# Shaping a minibinder against a SnoaL-like domain

A single tryptophan occurs in the target, a SnoaL-like domain-containing protein from Cellvibrionales, and it sits in a loop at the binding site. Nearby are proline-bearing loops and a helix with both nonpolar and charged side chains. An 89-residue minibinder meets this surface with its second and third helices. All structures and effects described here come from a structure prediction model, and real binding may differ.

Target sequence: MNNSQATAIIDEYLEALVAGDLDRVLALYADDATVEDPVGSPPLQGREALSAFYQVAVDSVSAAHTLGPVRCAGNEFTVPFAIEASLGAKVAIEIIDHFVVNEAGKITAMRAFWSKENVRPL

Starting binder: QEEREEALKELEELIEEYKRKLKEKSDPSDAIYFLPFFGQKIIMRIIRLAYLSDNPGTSPEERRKVYNEIASKIYKELFEEFGELLEKR

A model of the two together, with the target as the first chain:
């Protein structure tokens, strides 16, 4: 994959999250994809788990934007971005996502790198 | 039936454990980071409970709407309780 393809994925991902459009987020994923968010937490797998996870995300996220360009290698890419979310308190979180993409252009694995040091109260 | 009741009890215990541990967090950033470690376990339990409660012929889309609604309600309650704790700190 190339930078244009990876950029198209993250732009749709962030746009769908902010729009509250669960189906658009899920459409980016392969049926049997995994999500580990943040890295170190119990990974979720499959359409049902991702749907429940991203339902909470679309309900909570109010703004998102990239913090820099994608980095592609093989069928994988990383991208730095920030979200603003209401998670009991309004916060900004700066995240680096890692995505693995299959030949059909669907995400098969996502790992989100962030910790409490990346959380800023708003 | 017995499995469903056990799964429900396990979910309730997990939610109460999360609420108790949330009260132990010293700052908002740590509490926000902590949420998904329990939240993802809660999601797994909600999905299991939905499968144990399904009728024959329930479509994947119908099942997904049910557990998404349950997950949203649980998270909304947890977020509200967390917000109240922050106001008291």

Every change is made in the binder, and each mutant is built from and compared with the best design so far.

## Mutant 1: Y67A

Binder Y67, in the third helix, lies against target E48 and A52 and hydrogen bonds to the E48 backbone. With alanine there, predicted affinity is much higher, and Y67A is kept.

A67 makes no lasting contact, but binder R64 now reaches target E48. The bulky ring may have kept the helices from settling together, at a cost greater than its hydrogen bond repaid.

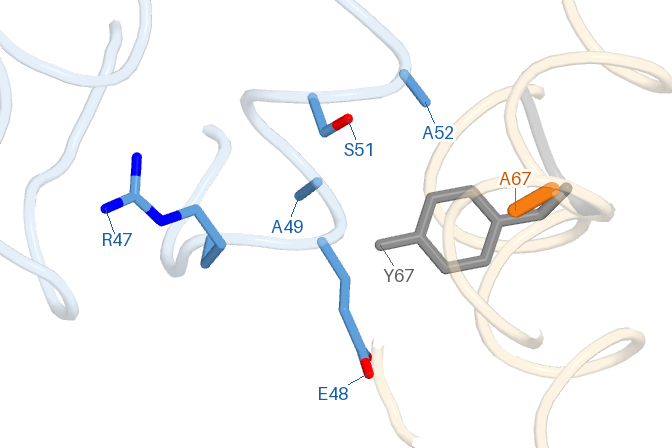
Y67A near target E48 and A52, with the old side chain gray, the new one orange and target residues blue. Here and below, any dashes link polar atoms that lie close in one sampled model; some don't hold up in repeat predictions, and the text doesn't count them.

## Mutant 2: I43L and F79M

I43, in the binder's second helix, rests on target L44, A52 and F53, while F79, in the third, meets target V56, L87 and G88. The mutant comes out far behind in the prediction and is discarded.

The model cannot place it reliably. Both replacements are hydrophobic, so shape may be at fault, though the two changes cannot be separated here.

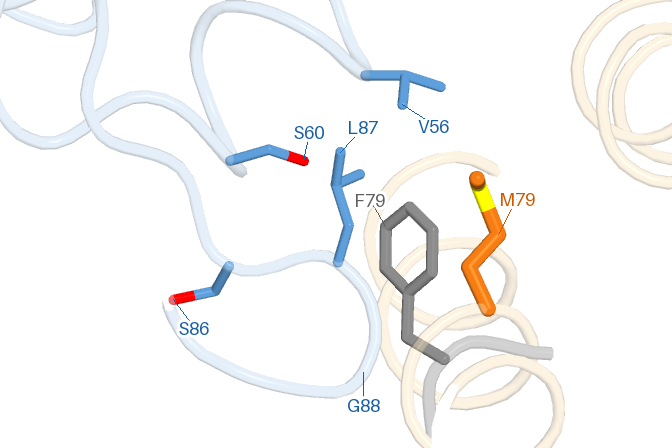
F79M beside target V56, L87 and G88.

## Mutant 3: I32V, R64M and A71F

Binder I32 touches target L87, V91, W114 and V119. R64 lies along target R47, E48 and S51, and A71 only grazes target A52 and V56. Predicted binding is reduced, so none of the changes stays.

M64 keeps the arginine's partners, F71 presses against A52 and V56, and binder I43 gains target A49. However, V32 loses L87 and W114, and binder S72 loses its hydrogen bond to target D59. These losses, or the missing charge at 64, could outweigh the added packing.

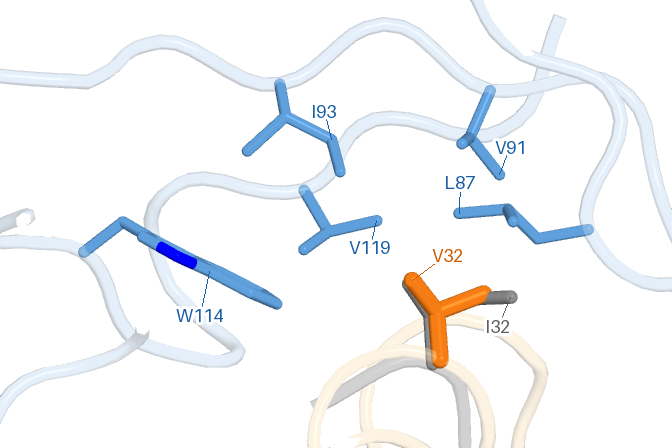
I32V among target L87, V91, W114 and V119.

## Mutant 4: I32E

Glutamate replaces the binder isoleucine nestled among target L87, V91, W114 and V119. This is predicted to diminish binding sharply, and I32 is retained.

No dependable binding arrangement emerges. A carboxylate in this nonpolar patch would probably shed water without finding a compensating partner.

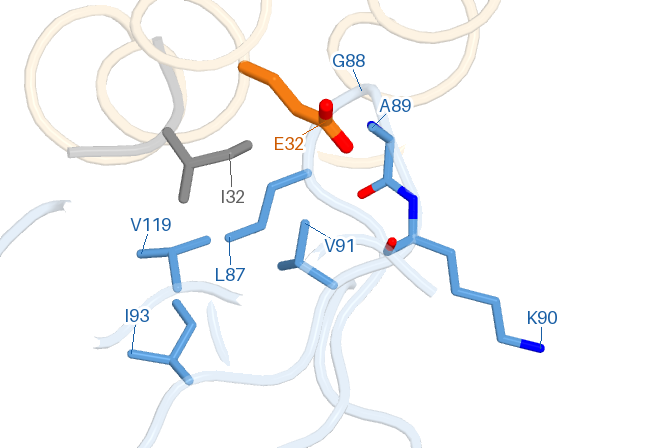
I32E, overlaid on the earlier design's pose, near target L87, V91 and V119.

## Mutant 5: R64D

Binder R64 runs alongside target R47, E48 and S51. With aspartate in its place, predicted affinity is far lower, and the change is dropped.

The complex becomes uncertain. Aspartate has a much shorter reach, and its charge may be repelled by E48 despite the neighboring R47.

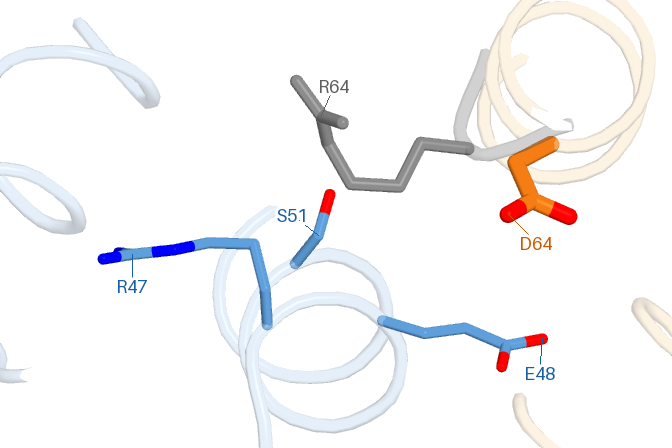
R64D facing target R47, E48 and S51.

## Mutant 6: P36L and G83Q

P36, in the binder's second helix, touches target P38 and W114, and G83, in the third, just brushes target G88. Predicted binding is improved, and both changes join the best design so far.

L36 keeps W114 but leaves P38, while Q83 settles against G88. Binder Q40 trades a hydrogen bond with the target's D37 backbone for bonds to the V35 backbone and S41. Leucine and glutamine both favor helices more than the residues they replace, which may help, but neither can be credited alone.

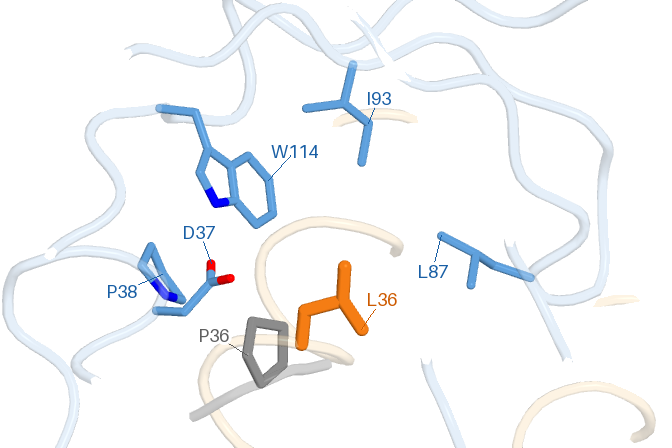
P36L next to target P38 and W114.

## Mutant 7: R64E

In the best design so far, binder R64 leans on target E48. Changing it to glutamate puts the mutant far behind in the prediction, so arginine stays.

Again the model finds no trustworthy placement. Since the longer acid fails as aspartate did, negative charge near E48 is a likelier explanation than short reach alone.

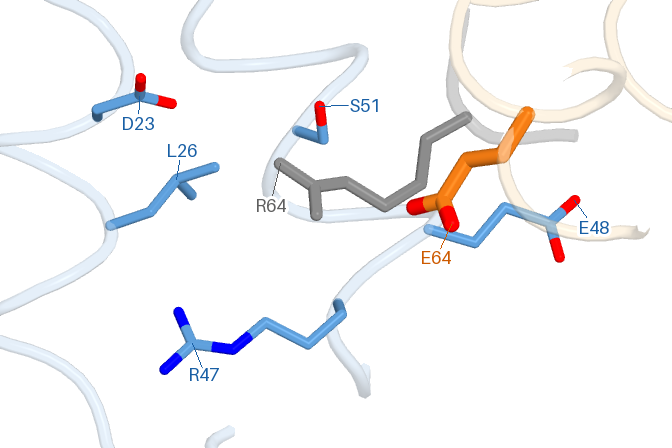
R64E near target R47, E48 and S51.

## Mutant 8: K41I and I43M

Binder K41 contacts target P42, and I43 sits against target L44, A52 and F53. Predicted affinity is lower for this pair, which is set aside.

Both new residues keep the same partners, and binder F82 gains target L87. Binder Q40, though, loses hydrogen bonds to target V35, S41 and P42 while regaining the one to D37. That rearrangement may be the cost, but either change could cause it.

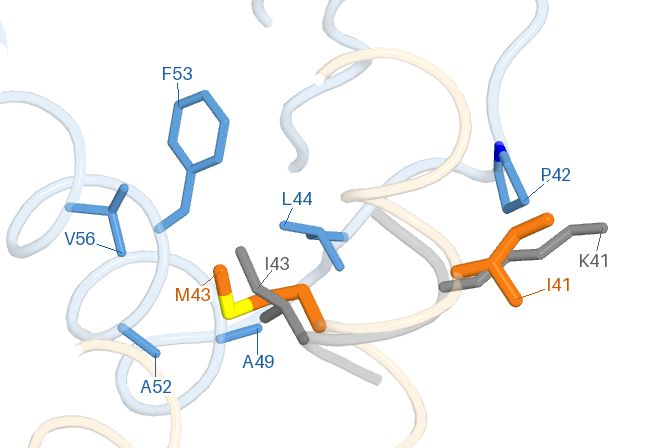
I43M and K41I with target P42, L44, A52 and F53.

## Mutant 9: R63M and F79D

R63, in the binder's third helix, forms a salt bridge with target E48, and F79 covers target L87. Together the changes are predicted to diminish binding greatly, and neither is kept.

The binder's position is left in doubt. Methionine cannot form the salt bridge, and aspartate brings charge to a leucine, so either could be responsible.

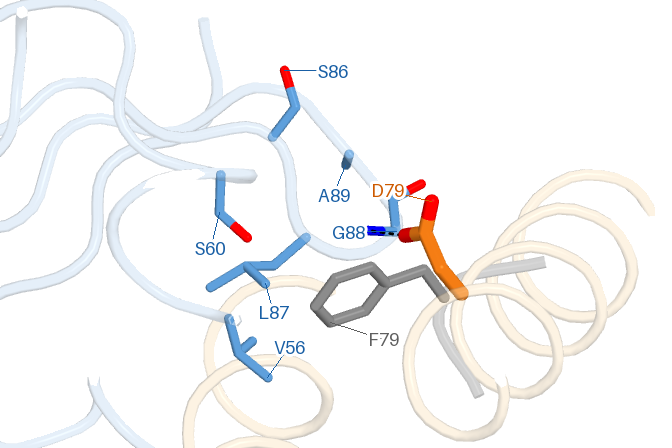
F79D near target V56, L87 and G88.

## Mutant 10: Y33E

Binder Y33, in the second helix, spans target P38, W114, S115 and K116. With glutamate there, predicted binding is severely reduced, and the tyrosine remains.

No reliable complex results. A possible attraction to K116 apparently cannot replace a broad ring lying against proline and tryptophan.

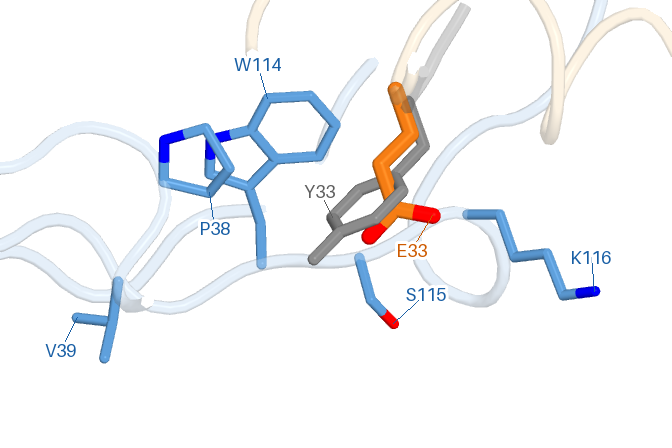
Y33E beside target P38, W114, S115 and K116.

## Mutant 11: L36I and F82Y

Binder L36 touches target W114, and F82, in the third helix, touches target G88. This mutant comes out behind in the prediction and is not carried forward.

I36 and Y82 keep those same partners, so the contacts do not explain the decline.

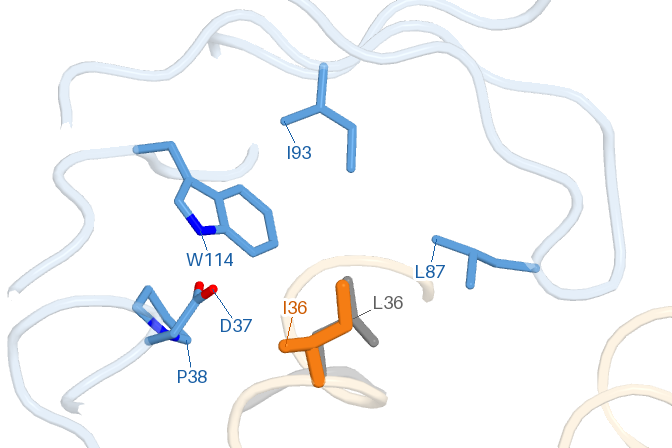
L36I near target P38 and W114.

## Mutant 12: Q40P, I47V and Y51I

These positions all lie in the binder's second helix. Q40 hydrogen bonds to target S41 and the backbones of V35 and P42, and also touches D37 and L44. I47 meets target E48 and A49, while Y51 only skims E48. The combination is predicted to boost binding and becomes the best design so far.

P40 gives up the hydrogen bonds and nestles against target P42 and L44. V47 keeps its partners, and I51 has no steady one. Binder D30 gains a salt bridge to target K116 and I32 regains target V91, although I43 loses target F53. Proline usually strains a helix, but here the changes together may seat it better.

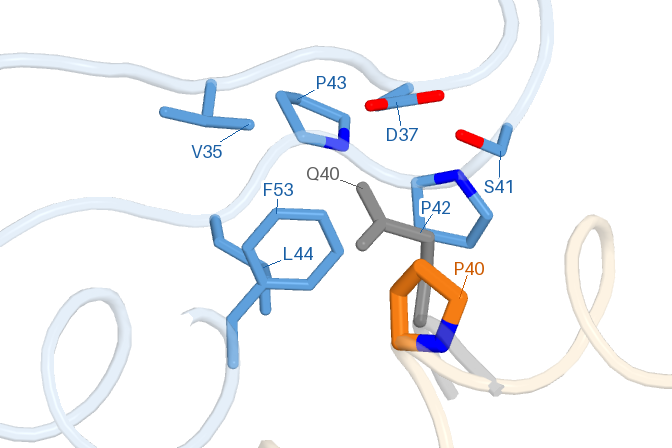
Q40P beside target S41, P42 and L44.

## Mutant 13: F79M

Binder F79, resting on target L87, now becomes methionine with no accompanying change. Predicted affinity is lower, and phenylalanine is retained.

M79 reaches both L87 and G88, so touching more residues is not enough. A flexible chain may cover L87 less well than a rigid ring.

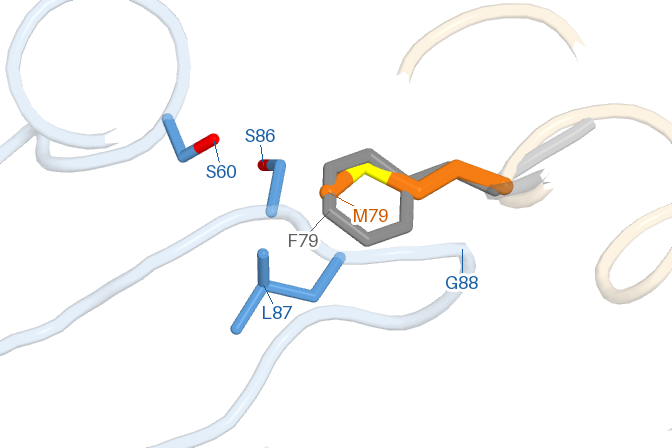
F79M near target L87 and G88.

## Mutant 14: L36V, A71K and F79T

Binder L36 contacts target W114, A71 lies at the fringe of target A52 and V56, and F79 contacts target L87. The mutant falls far behind in the prediction and is discarded.

The model gives no firm placement. Shrinking the side chains at 36 and 79 while putting a charge near nonpolar residues offers several plausible causes.

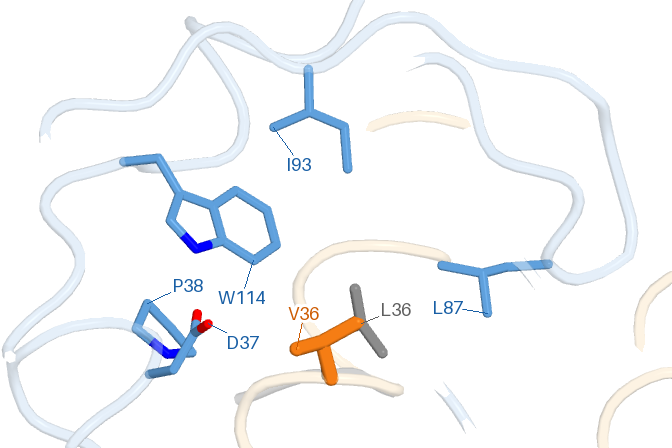
L36V near target P38 and W114.

## Mutant 15: I32V, F37I and Y75S

Binder I32 meets target L87, V91 and V119. F37 lies over target P38, G40 and S41, and Y75 rests on target V56. Predicted binding is drastically reduced, so all three original residues stay.

How this mutant would sit is unclear. Each replacement is smaller, suggesting too much lost packing overall, though no single change is isolated.

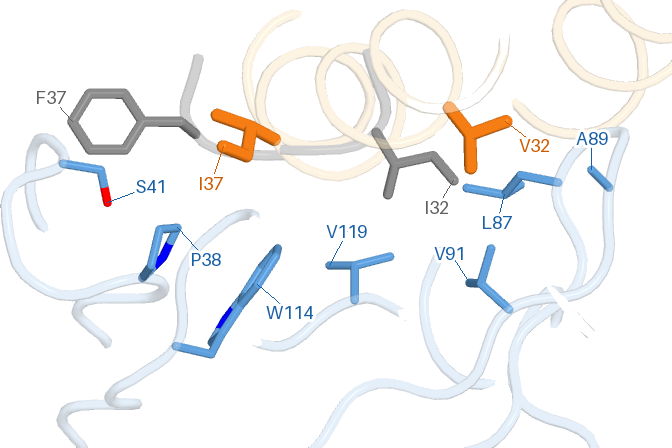
F37I and I32V with target P38, S41, L87, V91 and V119.

## Mutant 16: F79L

Leucine replaces the binder phenylalanine that covers target L87. The change is predicted to diminish binding and is dropped.

Like methionine, L79 touches both L87 and G88. The two results suggest that this position benefits from an aromatic ring's size or flatness, beyond hydrophobicity alone.

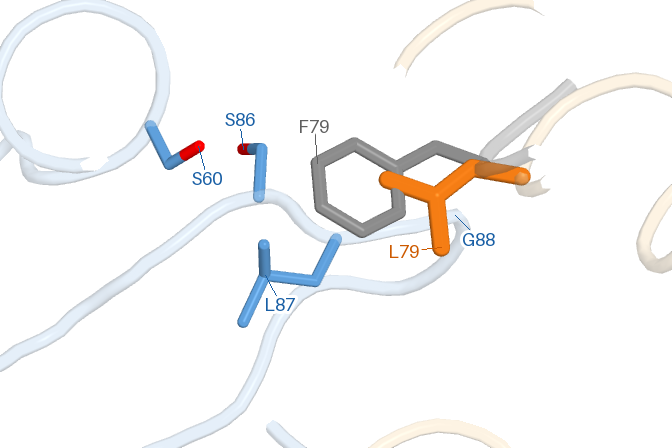
F79L near target L87 and G88.

## The resulting design

The best design overall is mutant 12, carrying P36L, Q40P, I47V, Y51I, Y67A and G83Q. Its predicted affinity is far higher than that of the starting binder, and its interface is modelled with confidence.

Final binder: QEEREEALKELEELIEEYKRKLKEKSDPSDAIYFLLFFGPKIIMRIVRLAILSDNPGTSPEERRKVANEIASKIYKELFEEFQELLEKR

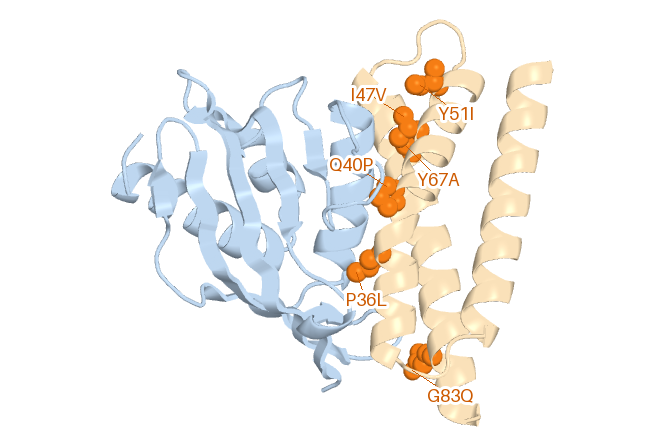
The final complex, with the target pale blue, the binder pale orange and side chains that differ from the start as orange spheres.

## What the target wants from a binder

The predictions favor nonpolar cover for the target's loops and strands. Single changes support a hydrophobic binder residue at 32 against target L87, V91 and V119, a ring at 33 against P38 and W114, and phenylalanine at 79 against L87. Binder L36, F37, P40, I43 and Y75 extend that cover, though their evidence comes only from combined changes.

Along the target's helix, the predictions favor arginine at binder position 64 near E48 and a small residue at 67. In the final model, binder R63 and D30 also form salt bridges with target E48 and K116, and binder N68 and S72 hydrogen bond to target S51 and D59.

They disfavor acidic residues at binder positions 32, 33 and 64, tyrosine at 67, and methionine or leucine at 79. Complementary shape and charge appear to matter more than preserving every hydrogen bond or adding contacts.